Designing a minibinder against TsaE

The surface in question lies on TsaE, a tRNA threonylcarbamoyladenosine biosynthesis protein from Alphaproteobacteria. It takes in strands, loops and some helix, with hydrophobic and charged side chains close together. The design meant to cover it is a helical minibinder of 84 residues.

Target sequence: MTSEVYIRIKNLNETKILAQKFSKLLSIPFFICLCGDIGSGKTTFARFLINQFSKKKIKVLSPTFPIVQIYDLKNINIWHYDLYRIEKKNEFFNLDFDTAIGNCVIVEWPDIFLDYFPKNRIEISFQDEKNNIRDVKIKLLGTSQTIREKLWKKLDQK

Starting binder sequence: SREEELRRELLELAKENPELAARIAEDLGDEEELKELKEEFEEEAREIVEYVDPDRSVELLIRQARIQVRWLMSFIERRIEERR

Structure prediction before any mutation:
């Protein structure tokens, strides 16, 4: 059972606020897929979200070239993947996702591997619009109606 | 100490992998992309070595590096196959 929400983000601070709202709503462990073109705000959102779980500000690097960055934060581990460079299934199966899903996971560029991810997951799609506006689609897969309703209420608040 | 040994092993692993990839890329003609990968891995290795937070798990850093090495080897194998 899926449910979709559409949000318009006008600036960087609104991306930060969205990540703050998510950090308070997420069940641990979580699995988040971030979709969108280069420059759409995926990594920026990931940086804000990861830092919500840190005792101090940490440097969150783009994982496009190293494929994965693992963050050992207060009471959780977050595995931040970027699959842009992954072309083959055998390459995908060597990335230790079986271990990662016991922890928190954020995946950028998940599109060709979506069938291999947990049924209970969040998909967030960023579409860059002109004038620094971004359209964000949030899709909750396998999540109960109660959790979806809580998320929707929180996202409508400022 | 055991932590110092693990830290040195992680640094050597990160240094060796980008250098190996660069040598193979020179033979395959895809040097630009592998040079970028080498620079990224070297920067990541430096940051890991320079920043050792007592709360950070050395075992997770080693696992991260091993995943990166396995992918780099698969990438190189794929590039070799594409040129044949």

Every structure and every change in binding here is predicted, not measured. Each step mutates the current lead, meaning the best design so far, and is compared with it.

Q: What does Glu44Ile, in the binder's second helix, do?

A: Computed binding is about the same, and the mutation is dropped. Neither the starting design nor the mutant settles into a reliable position on the target, so there are no contacts to interpret.

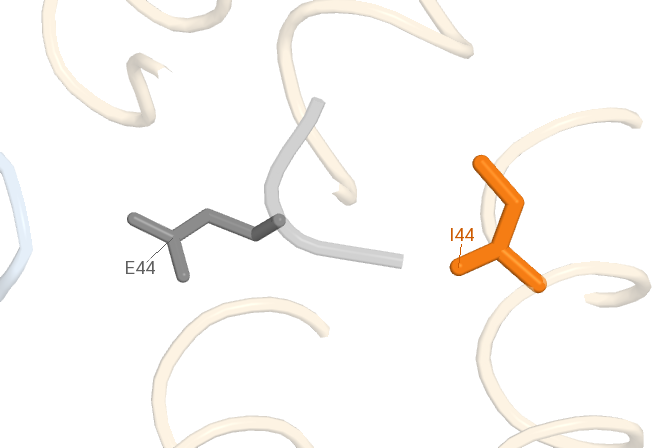
Glu44Ile, with the old binder laid onto the new pose, the old side chain gray and the new one orange; target residues, blue when shown, are too distant to draw. Only one of the repeated predictions is pictured each time, with dashes for its possible hydrogen bonds; only those that persist from model to model count as bonds in the text.

Q: What happens when Pro18Leu in the first helix is paired with Pro54Glu in the second?

A: The double mutant is predicted to bind more tightly and becomes the current lead. It now docks in a defined way, although neither new residue keeps hold of the target. Proline lacks the backbone hydrogen that helices use for bonding, so replacing it may steady the fold. The two mutations cannot be credited separately.

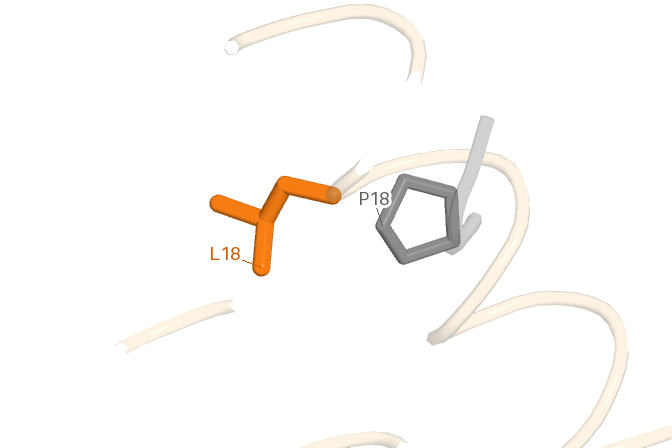
Pro18Leu, with no target residue near enough to draw.

Q: How does reversing a charge in the second helix with Glu33Lys fare?

A: Predicted affinity hardly moves, and Glu33 stays. The glutamate forms a salt bridge with target Arg85, whereas lysine lies against target Thr64. The binder shifts, bringing its Ile24 onto target Phe65 and taking its Glu40 and Phe41 off that ring. These gains and losses may cancel.

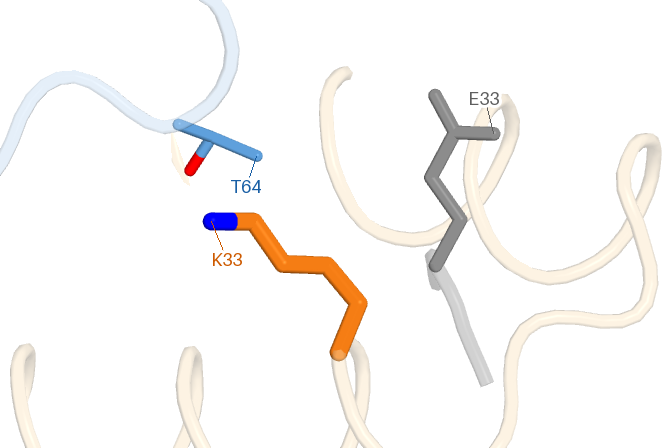
Glu33Lys beside target Thr64, with the old binder laid onto the new pose.

Q: What comes of shortening a third-helix side chain with Arg63Ala?

A: The mutant performs about equally in silico and is not kept. Arginine rests on target Trp79 and Thr99 and pairs with target Asp96, while alanine only grazes target Ile70. The arginine's contacts appear dispensable.

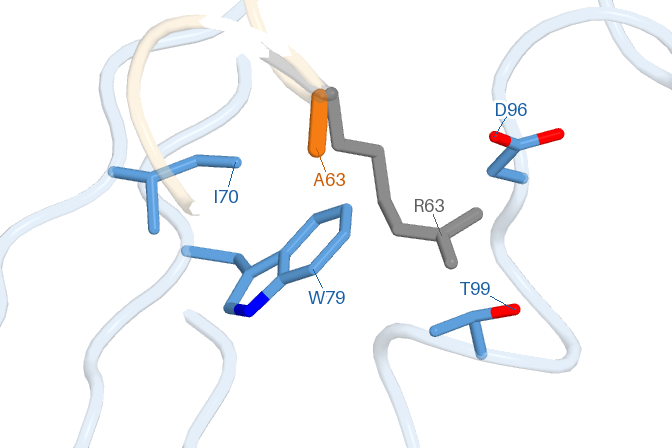
Arg63Ala with target Ile70, Trp79, Asp96 and Thr99.

Q: What is the effect of Leu37Phe in the second helix?

A: Computed binding stays level, so Leu37 remains. Either side chain sits against target Phe65, and contacts elsewhere are both gained and lost. An aromatic ring seems to offer no more here than leucine's hydrophobic surface.

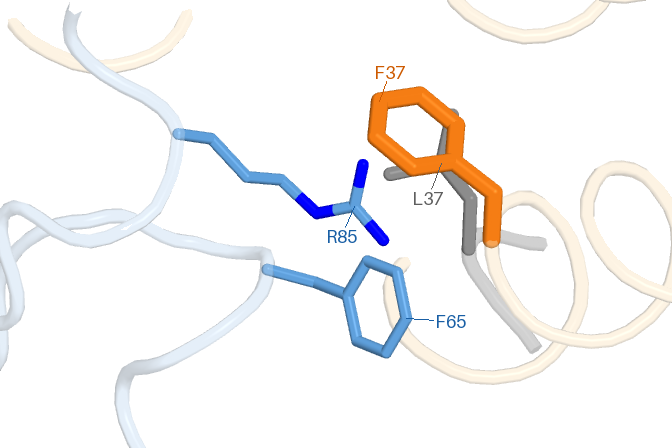
Leu37Phe with target Phe65 and Arg85.

Q: How does the design respond to Ile67His in the third helix?

A: It is predicted to bind far more weakly, and Ile67 is retained. Isoleucine nestles among target Val68, Trp79, Leu95 and Asp96; with histidine, the binder has no dependable placement. This largely hydrophobic pocket probably accommodates a polar ring poorly.

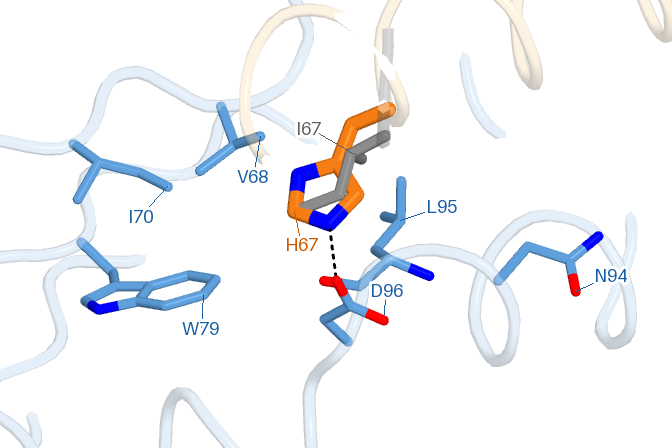
Ile67His with target Val68, Trp79, Leu95, Asp96 and their neighbours.

Q: And Gln64Leu, a turn earlier on that helix?

A: Predicted affinity is much lower, and the mutation is discarded. Glutamine lies along target Val68, Gln69 and Ile70 and hydrogen bonds to the backbone of that isoleucine. With leucine, the docking becomes uncertain. The likely reason is that the exposed strand backbone needs a polar partner, which leucine cannot supply.

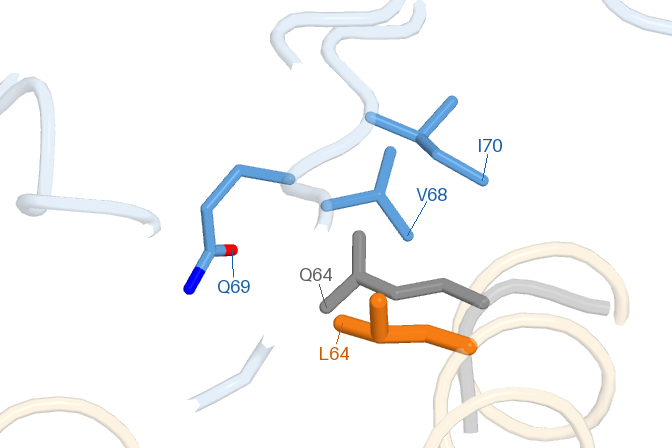
Gln64Leu with target Val68, Gln69 and Ile70.

Q: What do Leu61Trp and Trp71Leu, both in the third helix, do together?

A: The pair underperforms in silico and is set aside. Binder position 61 makes no lasting contact in either form. Binder Trp71 touches target Ile67, Arg85 and Ile86; leucine gives up Arg85 but adds target Glu91, Asn94 and Leu95. A wider set of contacts evidently need not help. The cost could come from losing the broad ring at 71, adding bulk at 61, or both.

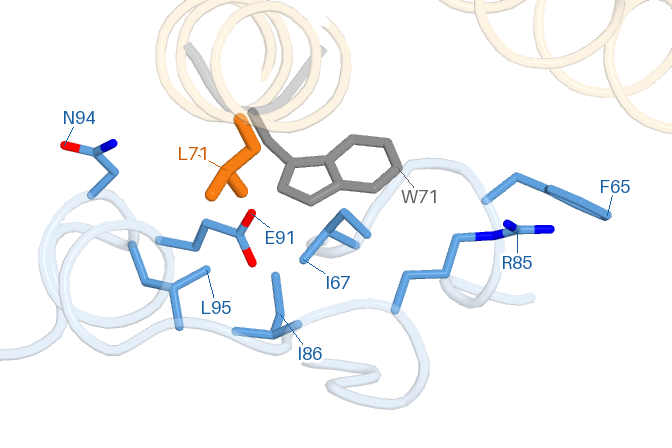
Trp71Leu with target residues including Ile67, Arg85, Ile86, Glu91, Asn94 and Leu95.

Q: What follows from the charge reversal Glu47Arg in the second helix?

A: Computed binding goes up, and this mutant becomes the current lead. Glutamate's salt bridge with target Lys59 is exchanged for arginine leaning on target Leu61. That trade alone does not clearly explain the gain, though arginine's reach and polar tip may suit the site.

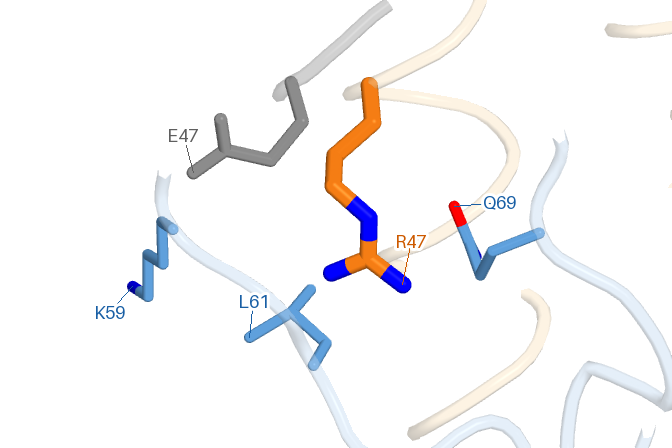
Glu47Arg with target Lys59, Leu61 and Gln69.

Q: Returning to binder position 44, how does Glu44Asn fare?

A: It is predicted to bind far more tightly and is carried forward. Asparagine keeps glutamate's hydrogen bond to target Gln69 but no longer touches target Pro66. Binder Glu40 now reaches that proline and bonds to the backbone of target Phe65, while binder Arg47 also bonds to Gln69. Some third-helix contacts are lost. The shorter, neutral side chain may let its neighbours seat better. Isoleucine, also neutral, was tried before the binder docked reliably, so it offers no clean comparison.

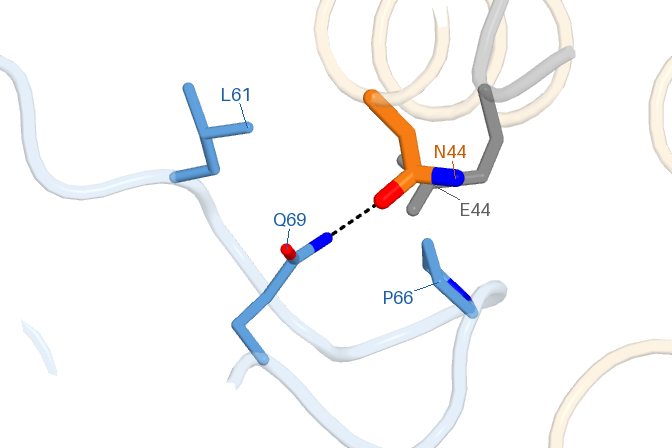
Glu44Asn with target Leu61, Pro66 and Gln69.

Q: What does Asp55Asn do in the loop between the binder's second and third helices?

A: Predicted affinity is essentially unchanged, and Asp55 stays. Neither residue engages the target consistently, so this charge seems to matter little. New contacts elsewhere, with target Phe65 and Pro66, bring no evident benefit.

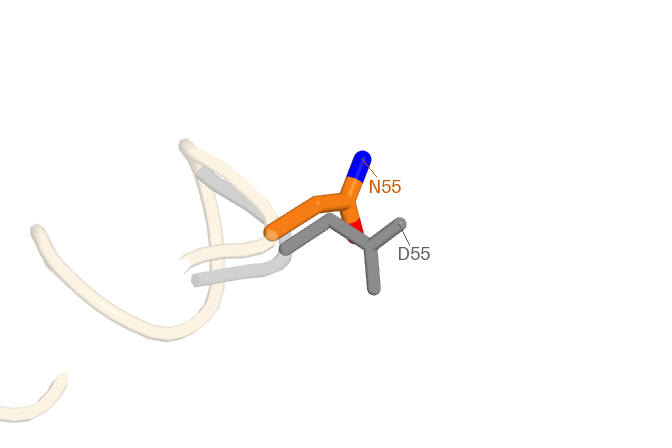
Asp55Asn, with no target residue within drawing distance.

Q: What is the result of Arg47Leu in the second helix?

A: Computed binding goes down sharply, so Arg47 is kept. In the current lead, arginine lies against target Leu61 and Tyr71 and hydrogen bonds to target Gln69 and the Ile70 backbone. Leucine preserves only the Leu61 contact, and binder Glu40 loses its grip on the target's Phe65 backbone and Pro66. Hydrophobic contact alone appears insufficient here.

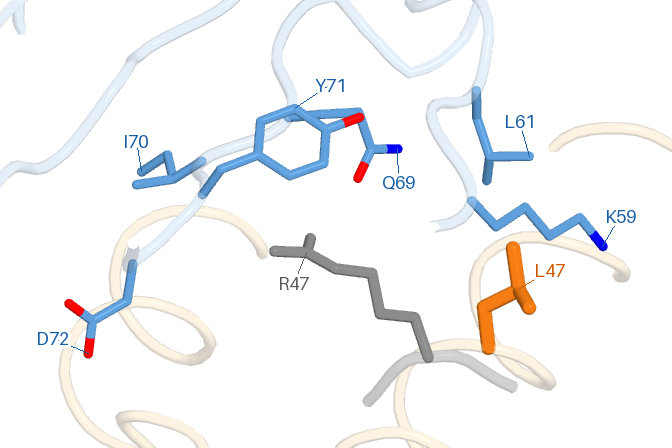
Arg47Leu with target Lys59, Leu61, Gln69, Ile70, Tyr71 and Asp72.

Q: How does Tyr51Ala, further along the second helix, compare?

A: It outperforms the current lead in silico and replaces it. Tyrosine only brushes target Asp72, and alanine makes no persistent contact. Elsewhere, binder Glu36 gains a salt bridge with target Arg85, and binder Glu40 a hydrogen bond to target Thr64. Removing a bulky, little-used ring may let the helix settle more favorably.

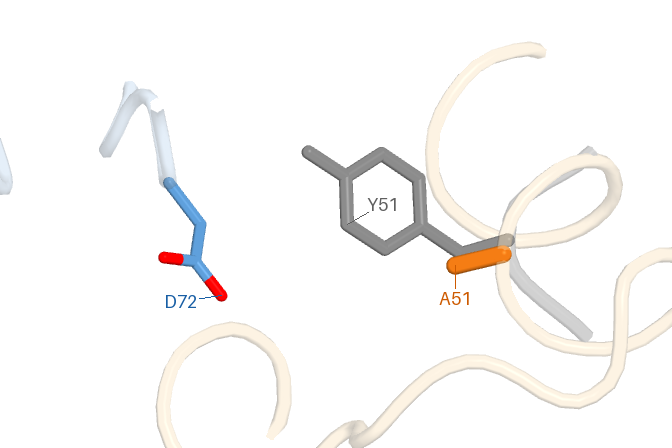
Tyr51Ala with target Asp72.

Q: What does Gln64Asn do in the third helix?

A: The mutant is predicted to bind about as tightly, and Gln64 remains. Asparagine keeps the hydrogen bond to the backbone of target Ile70 and also bonds to that of Val68, while binder Arg47 slips off target Tyr71. Set beside the leucine result, this suggests that the amide matters more than its exact reach.

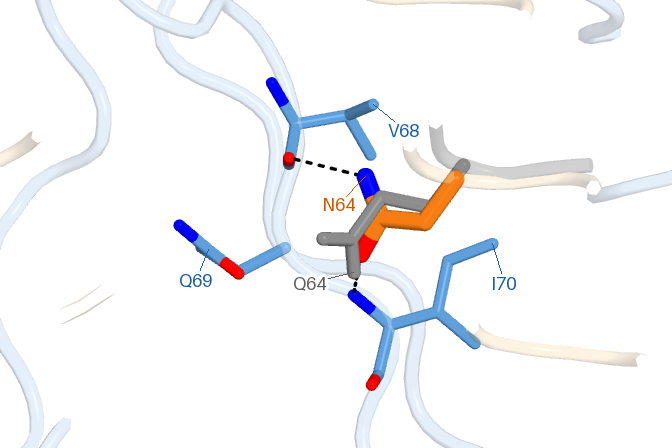
Gln64Asn with target Val68, Gln69 and Ile70.

Q: What comes of exchanging aromatic rings in the third helix with Trp71Tyr?

A: Computed binding holds steady, and Trp71 stays. Tyrosine still meets target Ile67, Ile86 and Glu91, but loses target Arg85 and the hydrogen bond to the Phe65 backbone. Binder Ser74 gains a bond to target Glu91, perhaps compensating. Either ring seems adequate.

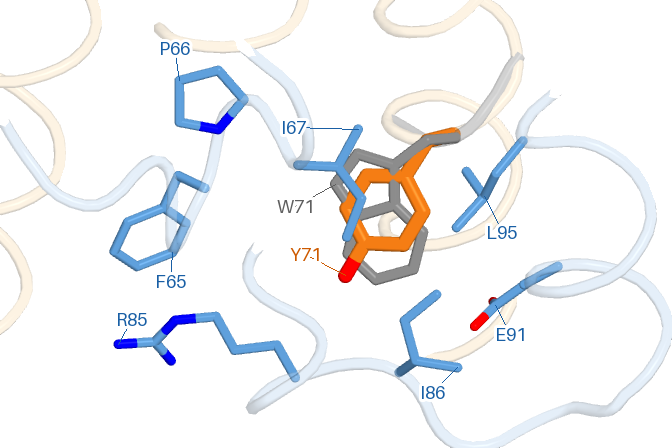
Trp71Tyr with target residues including Phe65, Ile67, Arg85, Ile86 and Glu91.

The best design overall carries Pro18Leu, Glu44Asn, Glu47Arg, Tyr51Ala and Pro54Glu. Its predicted affinity is far higher than that of the start, and its interface is modelled with confidence.

Final binder sequence: SREEELRRELLELAKENLELAARIAEDLGDEEELKELKEEFEENARRIVEAVDEDRSVELLIRQARIQVRWLMSFIERRIEERR

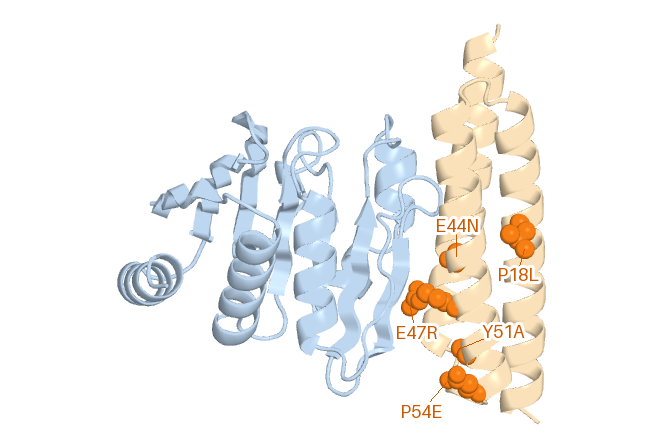
The whole final complex, with the target pale blue, the binder pale orange and side chains that differ from the start as orange spheres.

The predictions favor a binder that combines a hydrophobic anchor with hydrogen bonds along the target strand from Val68 to Tyr71. Binder Ile67 supplies the anchor, against target Val68, Trp79 and Leu95. The strand is best met by an amide at binder position 64, a short neutral amide at 44 and arginine at 47. Around these, binder position 37 accepts leucine or phenylalanine against target Phe65, and 71 accepts tryptophan or tyrosine. A small residue is favored at 51, as is replacing the prolines at 18 and 54 together.

The predictions argue against histidine at binder position 67, leucine at 47 or 64, and Leu61Trp combined with Trp71Leu. They give less weight to individual salt bridges: those made by binder Glu33, Glu47 and Arg63 can each be given up with no clear loss of computed binding.